# Antibody mutations at a helical site on ribonuclease VapC

A tryptophan sits beside a phenylalanine in one helix of ribonuclease VapC, at a site made of helices and short loops. The binder is an antibody Fv. Every structure and every change in binding described here comes from computation, with nothing measured.

Target sequence: MTRPIIDASVALNWFLSSEHTPASLALLETEHIRAPDILTAEVRGVLRSLASTGDISTVVLSAMERRLGLLAIETLPSDPHLKEAYRLAQILSEPIYSCIYLALAMATDAPLVTSDRRFYSAVRRVGATGGQVRFVGEEV

Starting Fv: VH: EVQLVESGGGLVQPGGSLRLSCAASGYTIGFEWLHWVRQAPGKGLEWIGGIFLPMELEIFSPKFKGRFTISADTSKNTAYLQMNSLRAEDTAVYYCARADDFVVFAYWGQGTLVTVSS VL: DIQMTQSPSSLSASVGDRVTITCRASSSGPPLKVHWYQQKPGKAPKLLIYSDSNLYSGVPSRFSGSRSGTDFTLTISSLQPEDFATYYCQQNYDYITFGQGTKVEIK

Predicted complex (target, then binder):
């Protein structure tokens, strides 16, 4: 019943292998995961940046983008949460796009699962937000 | 140490089918891209396709799409190349390769020979 | 897809020679990277250089890679007896393609 919110760092582990890939895939298999509607744009932006520098081929990019579009991720509107995201970004000294994910998690009373250790630590240090974030694969 | 060992090569008649295996050891197949590359006798290298198991991604050269398929069995740590409607021009040594960074072929098997002849 | 044209197709050289092999890409527009492989008879290819100029782990420093526009170059600064082999370039912009190969033979 937690229905966690994920960020782009977790979704990128599905396509760009890392030490956090197994735990990130487990979320996709075992949870009803949710995200703000900016998720796919953020993920595609990172993948397309890799293609624009020649780090991945355009045929690999196309396969990844097609698969991303087929994943069962419940997306929620980001727009209602922008004001709170601005406020959180100021408090945390973090980018507004990261704080949109946090604002949505807080508004839905759901954990935000991330694999961004720096962002995780920044959120954990603030008492009002620290209980809302989990690191992928780590128990609370 | 990472090792890839191809098997299943042999003599087959035109129009036939053959399945090649690529058994991996020293790492778990599926968390890196795995590719098939072939080399006809006296010729250069030719890329066939690749697979990334966690997201069921696959890419193919247009030349082979439809006739060849790539699959894997994670319980056996083995990838497969299914080749159908074989032709004499498909006679080659077939390699599997693990890619670092998607398409940088850092690890290669020894190859297995497929001969398509009447 | 991008075609890679290797030149020369073969060359004869002596131990100690400086050897230069070129791959030319068919198009200058796309962002592509080139990788270089060595293959000895009856053996699988072995990675030498990745992403134009990065030396793969365990490869001798006499091997180097560079690019200028659509021309990608593999250089062996002082050829050794074990360097007599066939060399291939590989690009990965759209579909993966290899150059035709350059055979380096003993003079």
């Amino acid at each position: 019943m937690t229905r966690p919110i994920i960020d782009a760092s977790v979704a990128l582990n599905w396509f760009l292998s890392s030490e956090h890939t197994p735990a990130s895939l487990a979320l996709l298999e075992t949870e009803h995961i949710r995200a703000p509607d900016i998720l796919t744009a953020e993920v595609r932006g990172v993948l397309r940046s890799l293609a624009s520098t020649g780090d991945i081929s355009t045929v690999v990019l196309s396969a990844m983008e097609r698969r991303l579009g087929l994943l069962a991720i419940e997306t929620l509107p980001s727009d209602p949460h922008l004001k709170e995201a601005y406020r959180l970004a100021q408090i945390l000294s973090e980018p507004i796009y990261s704080c949109i994910y946090l604002a949505l998690a807080m508004a839905t009373d759901a954990p935000l699962v991330t694999s961004d250790r720096r962002f995780y630590s920044a959120v954990r240090r603030v008492g009002a937000t620290g209980g809302q974030v989990r690191f992928v694969g780590e128990e609370v | 140490e990472v090792q890839l060992v191809e098997s299943g090569g042999g003599l087959v008649q035109p129009g036939g089918s053959l399945r090649l295996s690529c058994a991996a050891s020293g790492y778990t197949i599926g968390f890196e891209w795995l590719h098939w590359v072939r080399q006809a006798p006296g010729k250069g290298l030719e890329w066939i396709g690749g697979i990334f198991l966690p997201m069921e991604l696959e890419i193919f050269s247009p030349k082979f799409k439809g006739r060849f398929t790539i699959s894997a069995d994670t319980s056996k740590n083995t990838a497969y190349l299914q080749m159908n409607s074989l032709r004499a021009e498909d006679t080659a040594v077939y390699y599997c390769a693990r890619a670092d960074d998607f398409v940088v072929f850092a690890y290669w098997g020894q190859g297995t020979l497929v001969t398509v002849s009447s | 897809d991008i075609q890679m044209t290797q030149s020369p197709s073969s060359l004869s050289a002596s131990v100690g020679d400086r050897v230069t092999i070129t791959c030319r890409a068919s198009s200058s527009g796309p962002p592509l990277k080139v990788h270089w492989y060595q293959q000895k008879p009856g053996k699988a290819p072995k990675l030498l250089i990745y992403s134009d100029s990065n030396l793969y782990s365990g490869v001798p420093s006499r091997f180097s890679g560079s690019r200028s526009g659509t021309d990608f170059t593999l250089t062996i600064s002082s050829l050794q007896p074990e360097d007599f082999a066939t060399y291939y370039c590989q690009q990965n912009y759209d579909y993966i393609t290899f150059g035709q190969g350059t055979k380096v033979e003993i003079k």

HC and LC mark heavy- and light-chain residues, and unmarked residues belong to the target. Numbering runs sequentially along each chain. Each mutant is built on, and compared with, the best design so far, called the current lead.

## HC M55K, HC F102Y and LC Y93F

HC Met55, in CDR-H2, nestles among Trp14, Phe15, Leu28, Arg67 and Leu71. HC Phe102 meets Leu16, Ile56 and Met64, and LC Tyr93 lies against Thr58. What happens to binding if we go with all three mutations?

It is predicted to get much weaker. The mutant cannot be placed reliably on the target, so its contacts are unknown. Lysine is a plausible culprit, since it would bring a positive charge into an oily patch beside an arginine.

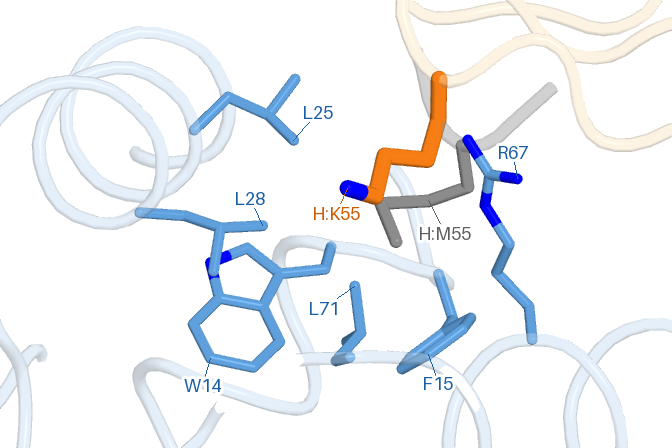
HC M55K near Trp14, Phe15, Leu28 and Arg67, with the old side chain gray, the new one orange and target residues blue. Throughout, dashed lines are the polar contacts of just the one model drawn; the discussion ignores those that don't recur across predictions.

## HC E56D, HC I59G and HC F102Y

HC Glu56 grazes Arg67, HC Ile59 covers Val59 and Val60, and HC Phe102 sits by Leu16, Ile56 and Met64. How do these mutations rate?

Very harmful, most likely. The aspartate still grazes Arg67, and the tyrosine keeps Leu16 and Ile56 but loses Met64. Glycine leaves only a faint touch on Val59, and uncovering the two valines may explain much of the loss.

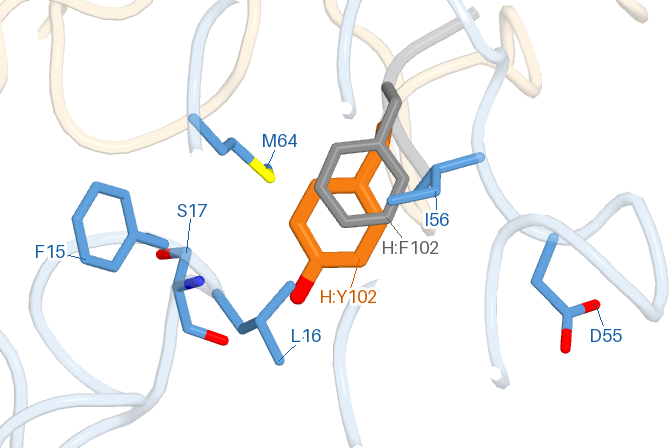
HC F102Y near Leu16, Ser17, Ile56 and Met64.

## HC F52L, HC D101Y and LC Y93H

HC Phe52 skims Trp14, Phe15 and Ser17, and HC Asp101 skims Asp55. LC Tyr93 rests on Thr58 and hydrogen-bonds to it. Is binding tighter or looser after these mutations?

Looser, by prediction. Both new HC residues stay marginal, while the histidine keeps a backbone hydrogen bond to Thr58 but no longer rests against it. That lost packing may outweigh new hydrogen bonds from HC Glu32 to Ser17 and LC Asp94 to Ser57.

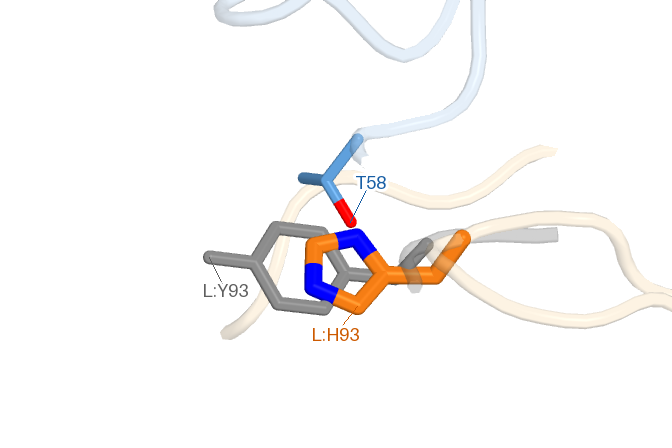
LC Y93H beside Thr58.

## HC W33F, HC E56K and HC I59A

HC Trp33 brushes Val60, HC Glu56 brushes Arg67, and HC Ile59 lies across Val59 and Val60. Which way does binding move in this mutant?

Sharply downward in the model, which finds no dependable binding arrangement. Smaller side chains could leave the valines exposed, and lysine could repel Arg67, but these effects cannot be separated.

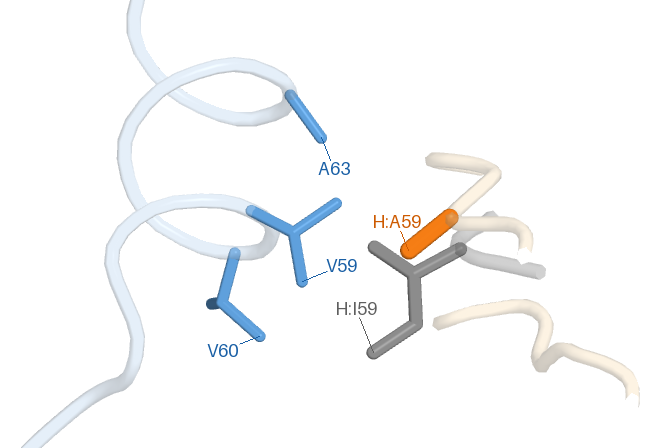
HC I59A near Val59, Val60 and Ala63.

## HC L57Y and LC Y95R

HC Leu57 fits against Ala63, Met64 and Arg67 along a helix, and LC Tyr95 leans on Val59. What happens to binding with tyrosine and arginine in their places?

It is expected to weaken greatly, and the geometry of the complex becomes uncertain. Tyrosine may be too bulky for the leucine's niche, or arginine too polar a partner for valine.

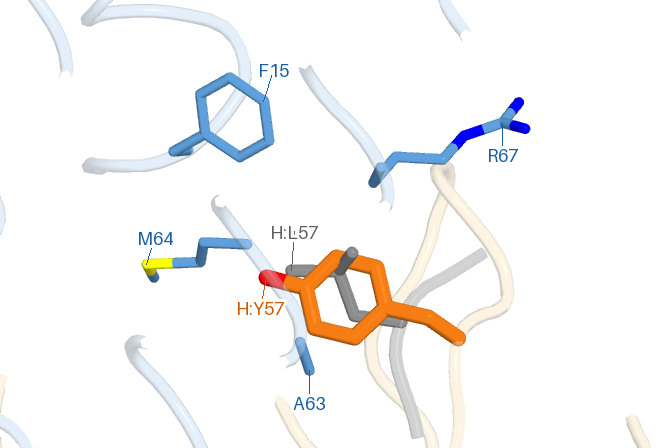
HC L57Y near Phe15, Ala63, Met64 and Arg67.

## HC F31Y and LC I96F

HC Phe31 lies over Thr21, Pro22 and Leu25, with a backbone hydrogen bond to Ser17. LC Ile96 has no lasting contact with the target. How does this pair rate?

Beneficial, most likely, and both mutations enter the current lead. The tyrosine preserves the old contacts, while LC Phe96 reaches Ser57 and Val60. LC Asp94 also gains a backbone hydrogen bond with Val59. The added reach of CDR-L3 is a reasonable explanation, though neither mutation is tested alone.

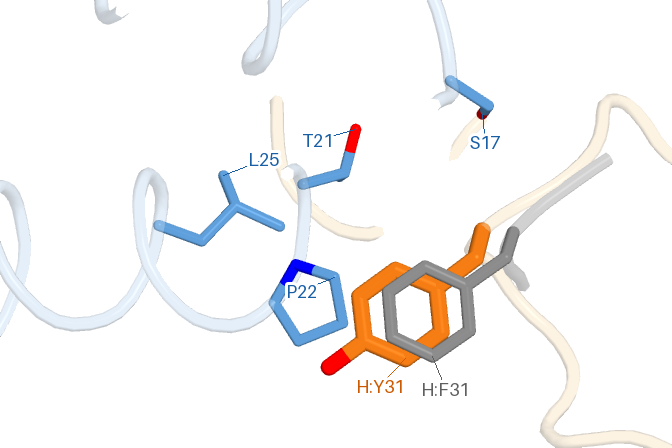
HC F31Y near Ser17, Thr21, Pro22 and Leu25.

## HC E32D, HC F102Y and LC Y95F

In the current lead, HC Glu32 grazes Ser17, HC Phe102 contacts Leu16 and Ile56, and LC Tyr95 meets Val59. Do these conservative swaps make binding tighter or looser?

Neither, really, according to the prediction, so the lead stands. The contacts persist, and HC Tyr102 adds a hydrogen bond to the Ser17 backbone. Its apparent tolerance here suggests that the earlier losses involving HC F102Y stem from the accompanying mutations.

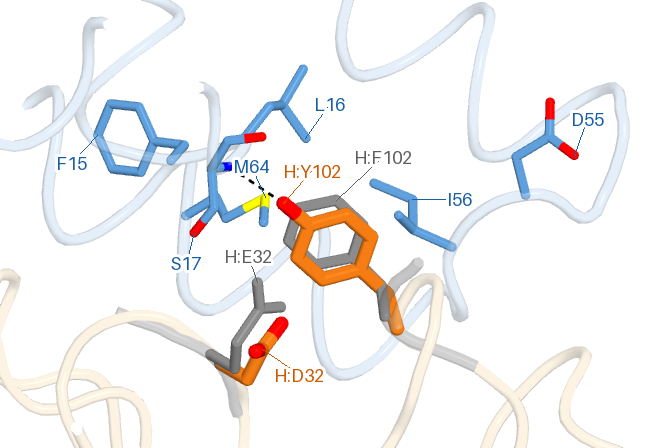
HC F102Y and HC E32D, with Leu16, Ser17, Ile56 and Met64 among the target residues shown.

## LC K33F, LC D94A and LC F96V

LC Lys33 touches Gly54 and forms a salt bridge with Asp55. LC Asp94 bonds to Val59 backbone to backbone, and LC Phe96 meets Ser57 and Val60. In which direction does this mutant take binding?

Steeply downward, as computed. LC Phe33 keeps Gly54 but cannot pair with Asp55, the alanine loses the backbone bond, and the valine falls out of contact. HC Phe52 also slips off Phe15. Losing a charge pair and nonpolar contact together probably accounts for the drop.

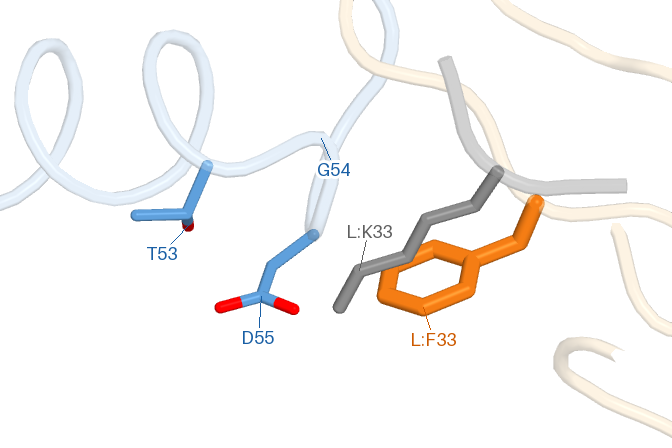
LC K33F near Thr53, Gly54 and Asp55.

## HC F52L and LC N92T

HC Phe52 rests on Phe15 in the current lead, and LC Asn92 hydrogen-bonds to the Gly54 backbone. What happens to binding if we make both mutations?

Nothing really; predicted binding is roughly unchanged, and neither is kept. The leucine only skims Phe15, and the threonine gives up the hydrogen bond and skims Ser57. HC Met55 takes over Leu25 from HC Tyr31. The lost contacts seem dispensable in this setting.

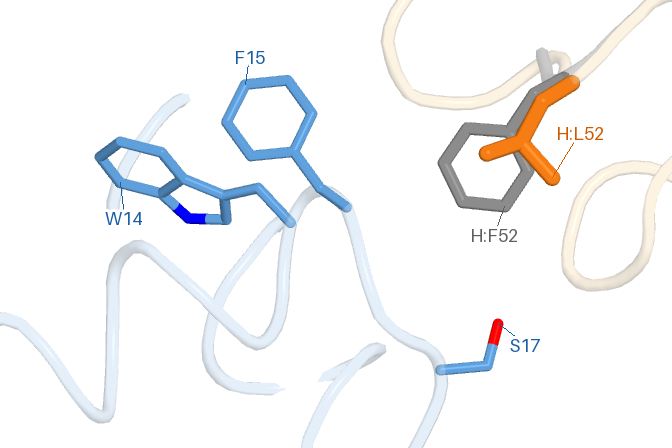
HC F52L near Trp14, Phe15 and Ser17.

## HC W33N, HC E56Y and LC P31N

In the current lead, HC Trp33 presses on Val60 and HC Glu56 forms a salt bridge with Arg67. LC Pro31 sits against Ser52 and Thr53. How does replacing all three rate?

Harmful, most likely. HC Asn33 loses Val60, and the tyrosine cannot maintain the salt bridge. LC Asn31 hydrogen-bonds to the Ser52 backbone but leaves Thr53. Nearby contacts shuffle, with HC Phe52 moving from Phe15 to Val60, apparently without making up for the missing tryptophan and charge pair.

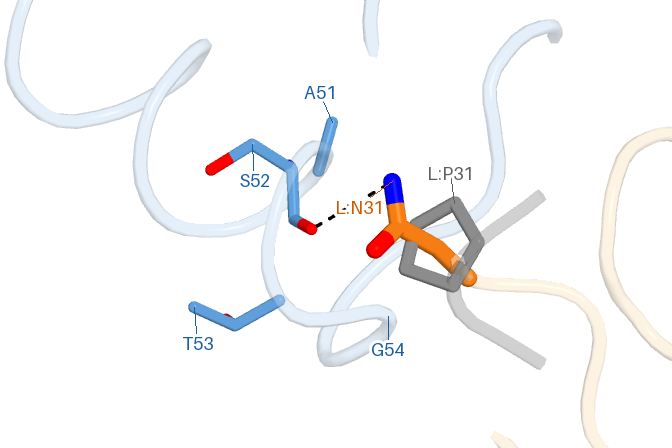
LC P31N near Ala51, Ser52, Thr53 and Gly54.

## HC E32N, HC E56Q and HC I59W

HC Glu32 lightly touches Ser17, HC Glu56 pairs with Arg67, and HC Ile59 covers Val59 and Val60. Is binding tighter or looser with these mutations?

Much looser in the model. The asparagine stays marginal and the glutamine loses the salt bridge. Tryptophan keeps both valines and adds Ser57, but its bulk may shift the fit: HC Tyr31 leaves Thr21, HC Met55 leaves Leu28, and CDR-L3 trades a backbone bond at Val59 for bonds to Ser57.

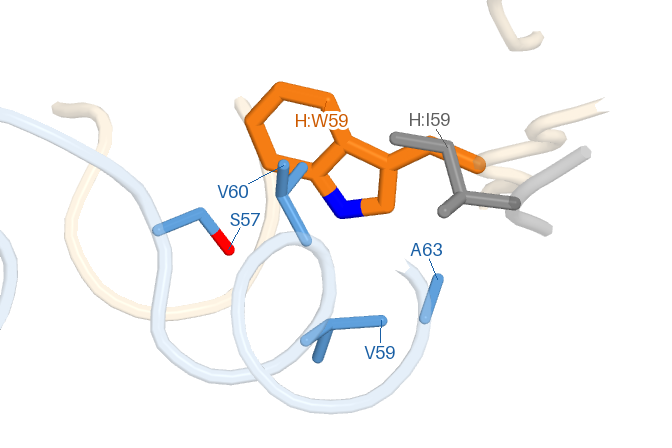
HC I59W near Ser57, Val59, Val60 and Ala63.

## HC G30R, HC V103Q and LC D94K

HC Gly30 makes no regular contact, HC Val103 skims Gly54, Asp55 and Ile56, and LC Asp94 shares a backbone bond with Val59. Which way does binding go in this mutant?

Upward: predicted binding improves, and all three join the current lead. HC Arg30 forms a salt bridge with Glu29, and HC Gln103 reaches Val60. LC Lys94 keeps the Val59 bond and adds a backbone hydrogen bond to Ser57, while HC Asp101 settles against Leu16 and Ser17. Together these gains seem to outweigh lost contacts with Thr21 and Leu28.

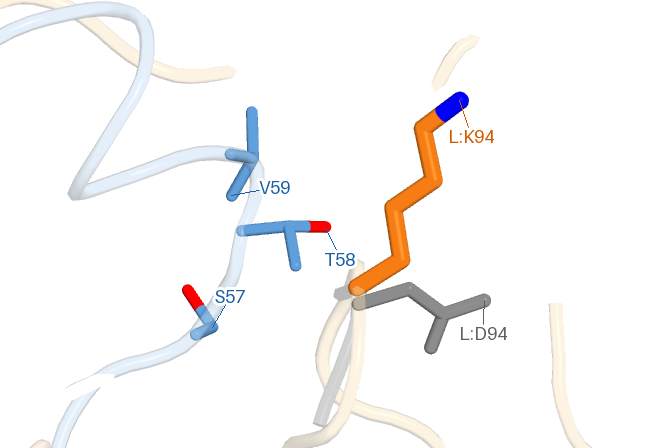
LC D94K near Ser57, Thr58 and Val59.

## HC M55G and LC L32Q

HC Met55 now sits among Trp14, Phe15, Arg67 and Leu71, while LC Leu32 only brushes Gly54. What happens to binding if we go with glycine and glutamine?

It is predicted to get weaker. The glutamine remains peripheral. Glycine makes backbone hydrogen bonds with Trp14 and Arg67, and its neighbors pick up contacts, but it has no side chain to fill the hydrophobic patch, which is the likeliest cost.

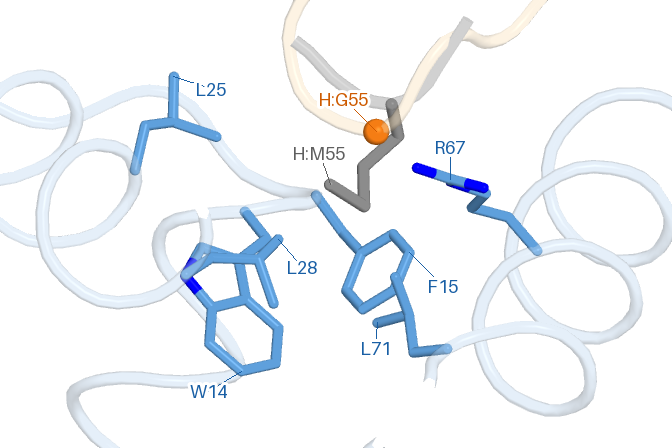
HC M55G near Trp14, Phe15, Arg67 and Leu71.

## HC F52Y, HC P54G and HC D101N

HC Phe52 contacts Phe15, and HC Pro54 contacts Leu25. HC Asp101 lies against Leu16 and Ser17, hydrogen-bonding to the Ser17 backbone. How do these mutations rate?

Beneficial, most likely, and all three pass into the current lead. The tyrosine settles against Trp14 and hydrogen-bonds to its backbone, and the asparagine keeps the aspartate's contacts. Glycine largely releases Leu25, which HC Met55 picks up. HC Glu32 gains a bond to Ser17, though CDR-H3 and CDR-L3 shed some contacts. The tyrosine's hydroxyl is a plausible contributor, but the credit belongs to the set.

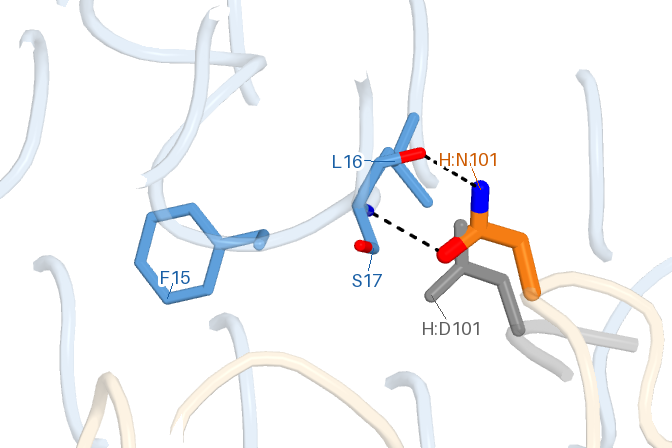
HC D101N near Phe15, Leu16 and Ser17.

## HC Y52V, HC L57V and LC P31E

HC Tyr52 holds Trp14, HC Leu57 meets Ala63, Met64 and Arg67, and LC Pro31 meets Ser52 and Thr53. Is binding tighter or looser after these mutations?

Looser, by prediction, so the lead stands. HC Val52 loses Trp14, HC Val57 keeps the leucine's partners, and the glutamate retains only Ser52. HC Met55 also draws away from Leu25, Leu28 and Arg67. A poorer CDR-H2 fit around Trp14 is a likely cause.

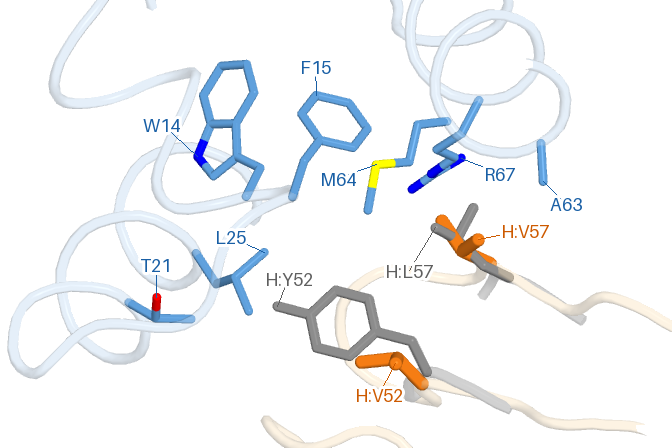
HC L57V and HC Y52V near Trp14, Phe15, Ala63, Met64 and Arg67.

## What does this target want from a binder?

The best design overall carries HC G30R, F31Y, F52Y, P54G, D101N and V103Q, with LC D94K and I96F. It is predicted to bind far better than the starting Fv, with a confidently modelled interface.

Final Fv: VH: EVQLVESGGGLVQPGGSLRLSCAASGYTIRYEWLHWVRQAPGKGLEWIGGIYLGMELEIFSPKFKGRFTISADTSKNTAYLQMNSLRAEDTAVYYCARADNFQVFAYWGQGTLVTVSS VL: DIQMTQSPSSLSASVGDRVTITCRASSSGPPLKVHWYQQKPGKAPKLLIYSDSNLYSGVPSRFSGSRSGTDFTLTISSLQPEDFATYYCQQNYKYFTFGQGTKVEIK

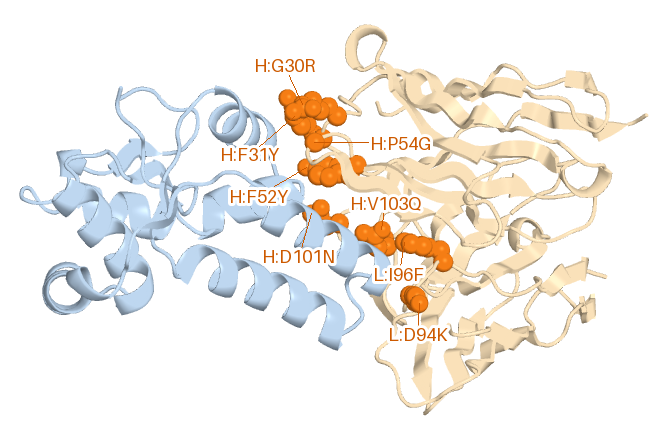
The whole final complex, with the target pale blue, the binder pale orange and side chains that differ from the start as orange spheres.

The predictions favor a well-fitted hydrophobic center: a flexible, nonpolar HC Met55 in the patch around Trp14 and Phe15, with aliphatic HC Leu57 and HC Ile59 along the helix from Val59 to Arg67. Aromatic rings surround it, with HC Tyr31 over Pro22 and Leu25, HC Trp33 on Val60, LC Tyr93 on Thr58 and LC Tyr95 on Val59. Phenylalanine or tyrosine appears acceptable at HC 102 and LC 95.

They also favor complementary charges, pairing HC Arg30 with Glu29, HC Glu56 with Arg67 and LC Lys33 with Asp55. Hydrogen bonds to the target's backbone, from HC Tyr52 at Trp14 and HC Asn101 at Ser17, complete the fit.

The predictions argue against charging or removing the side chain at HC 55, shrinking or greatly enlarging HC 59, putting a bulky ring at HC 57, and breaking the salt bridges. These are inferences from combined mutations: every change at HC 59, for example, comes with one at HC 56, so either position could be responsible.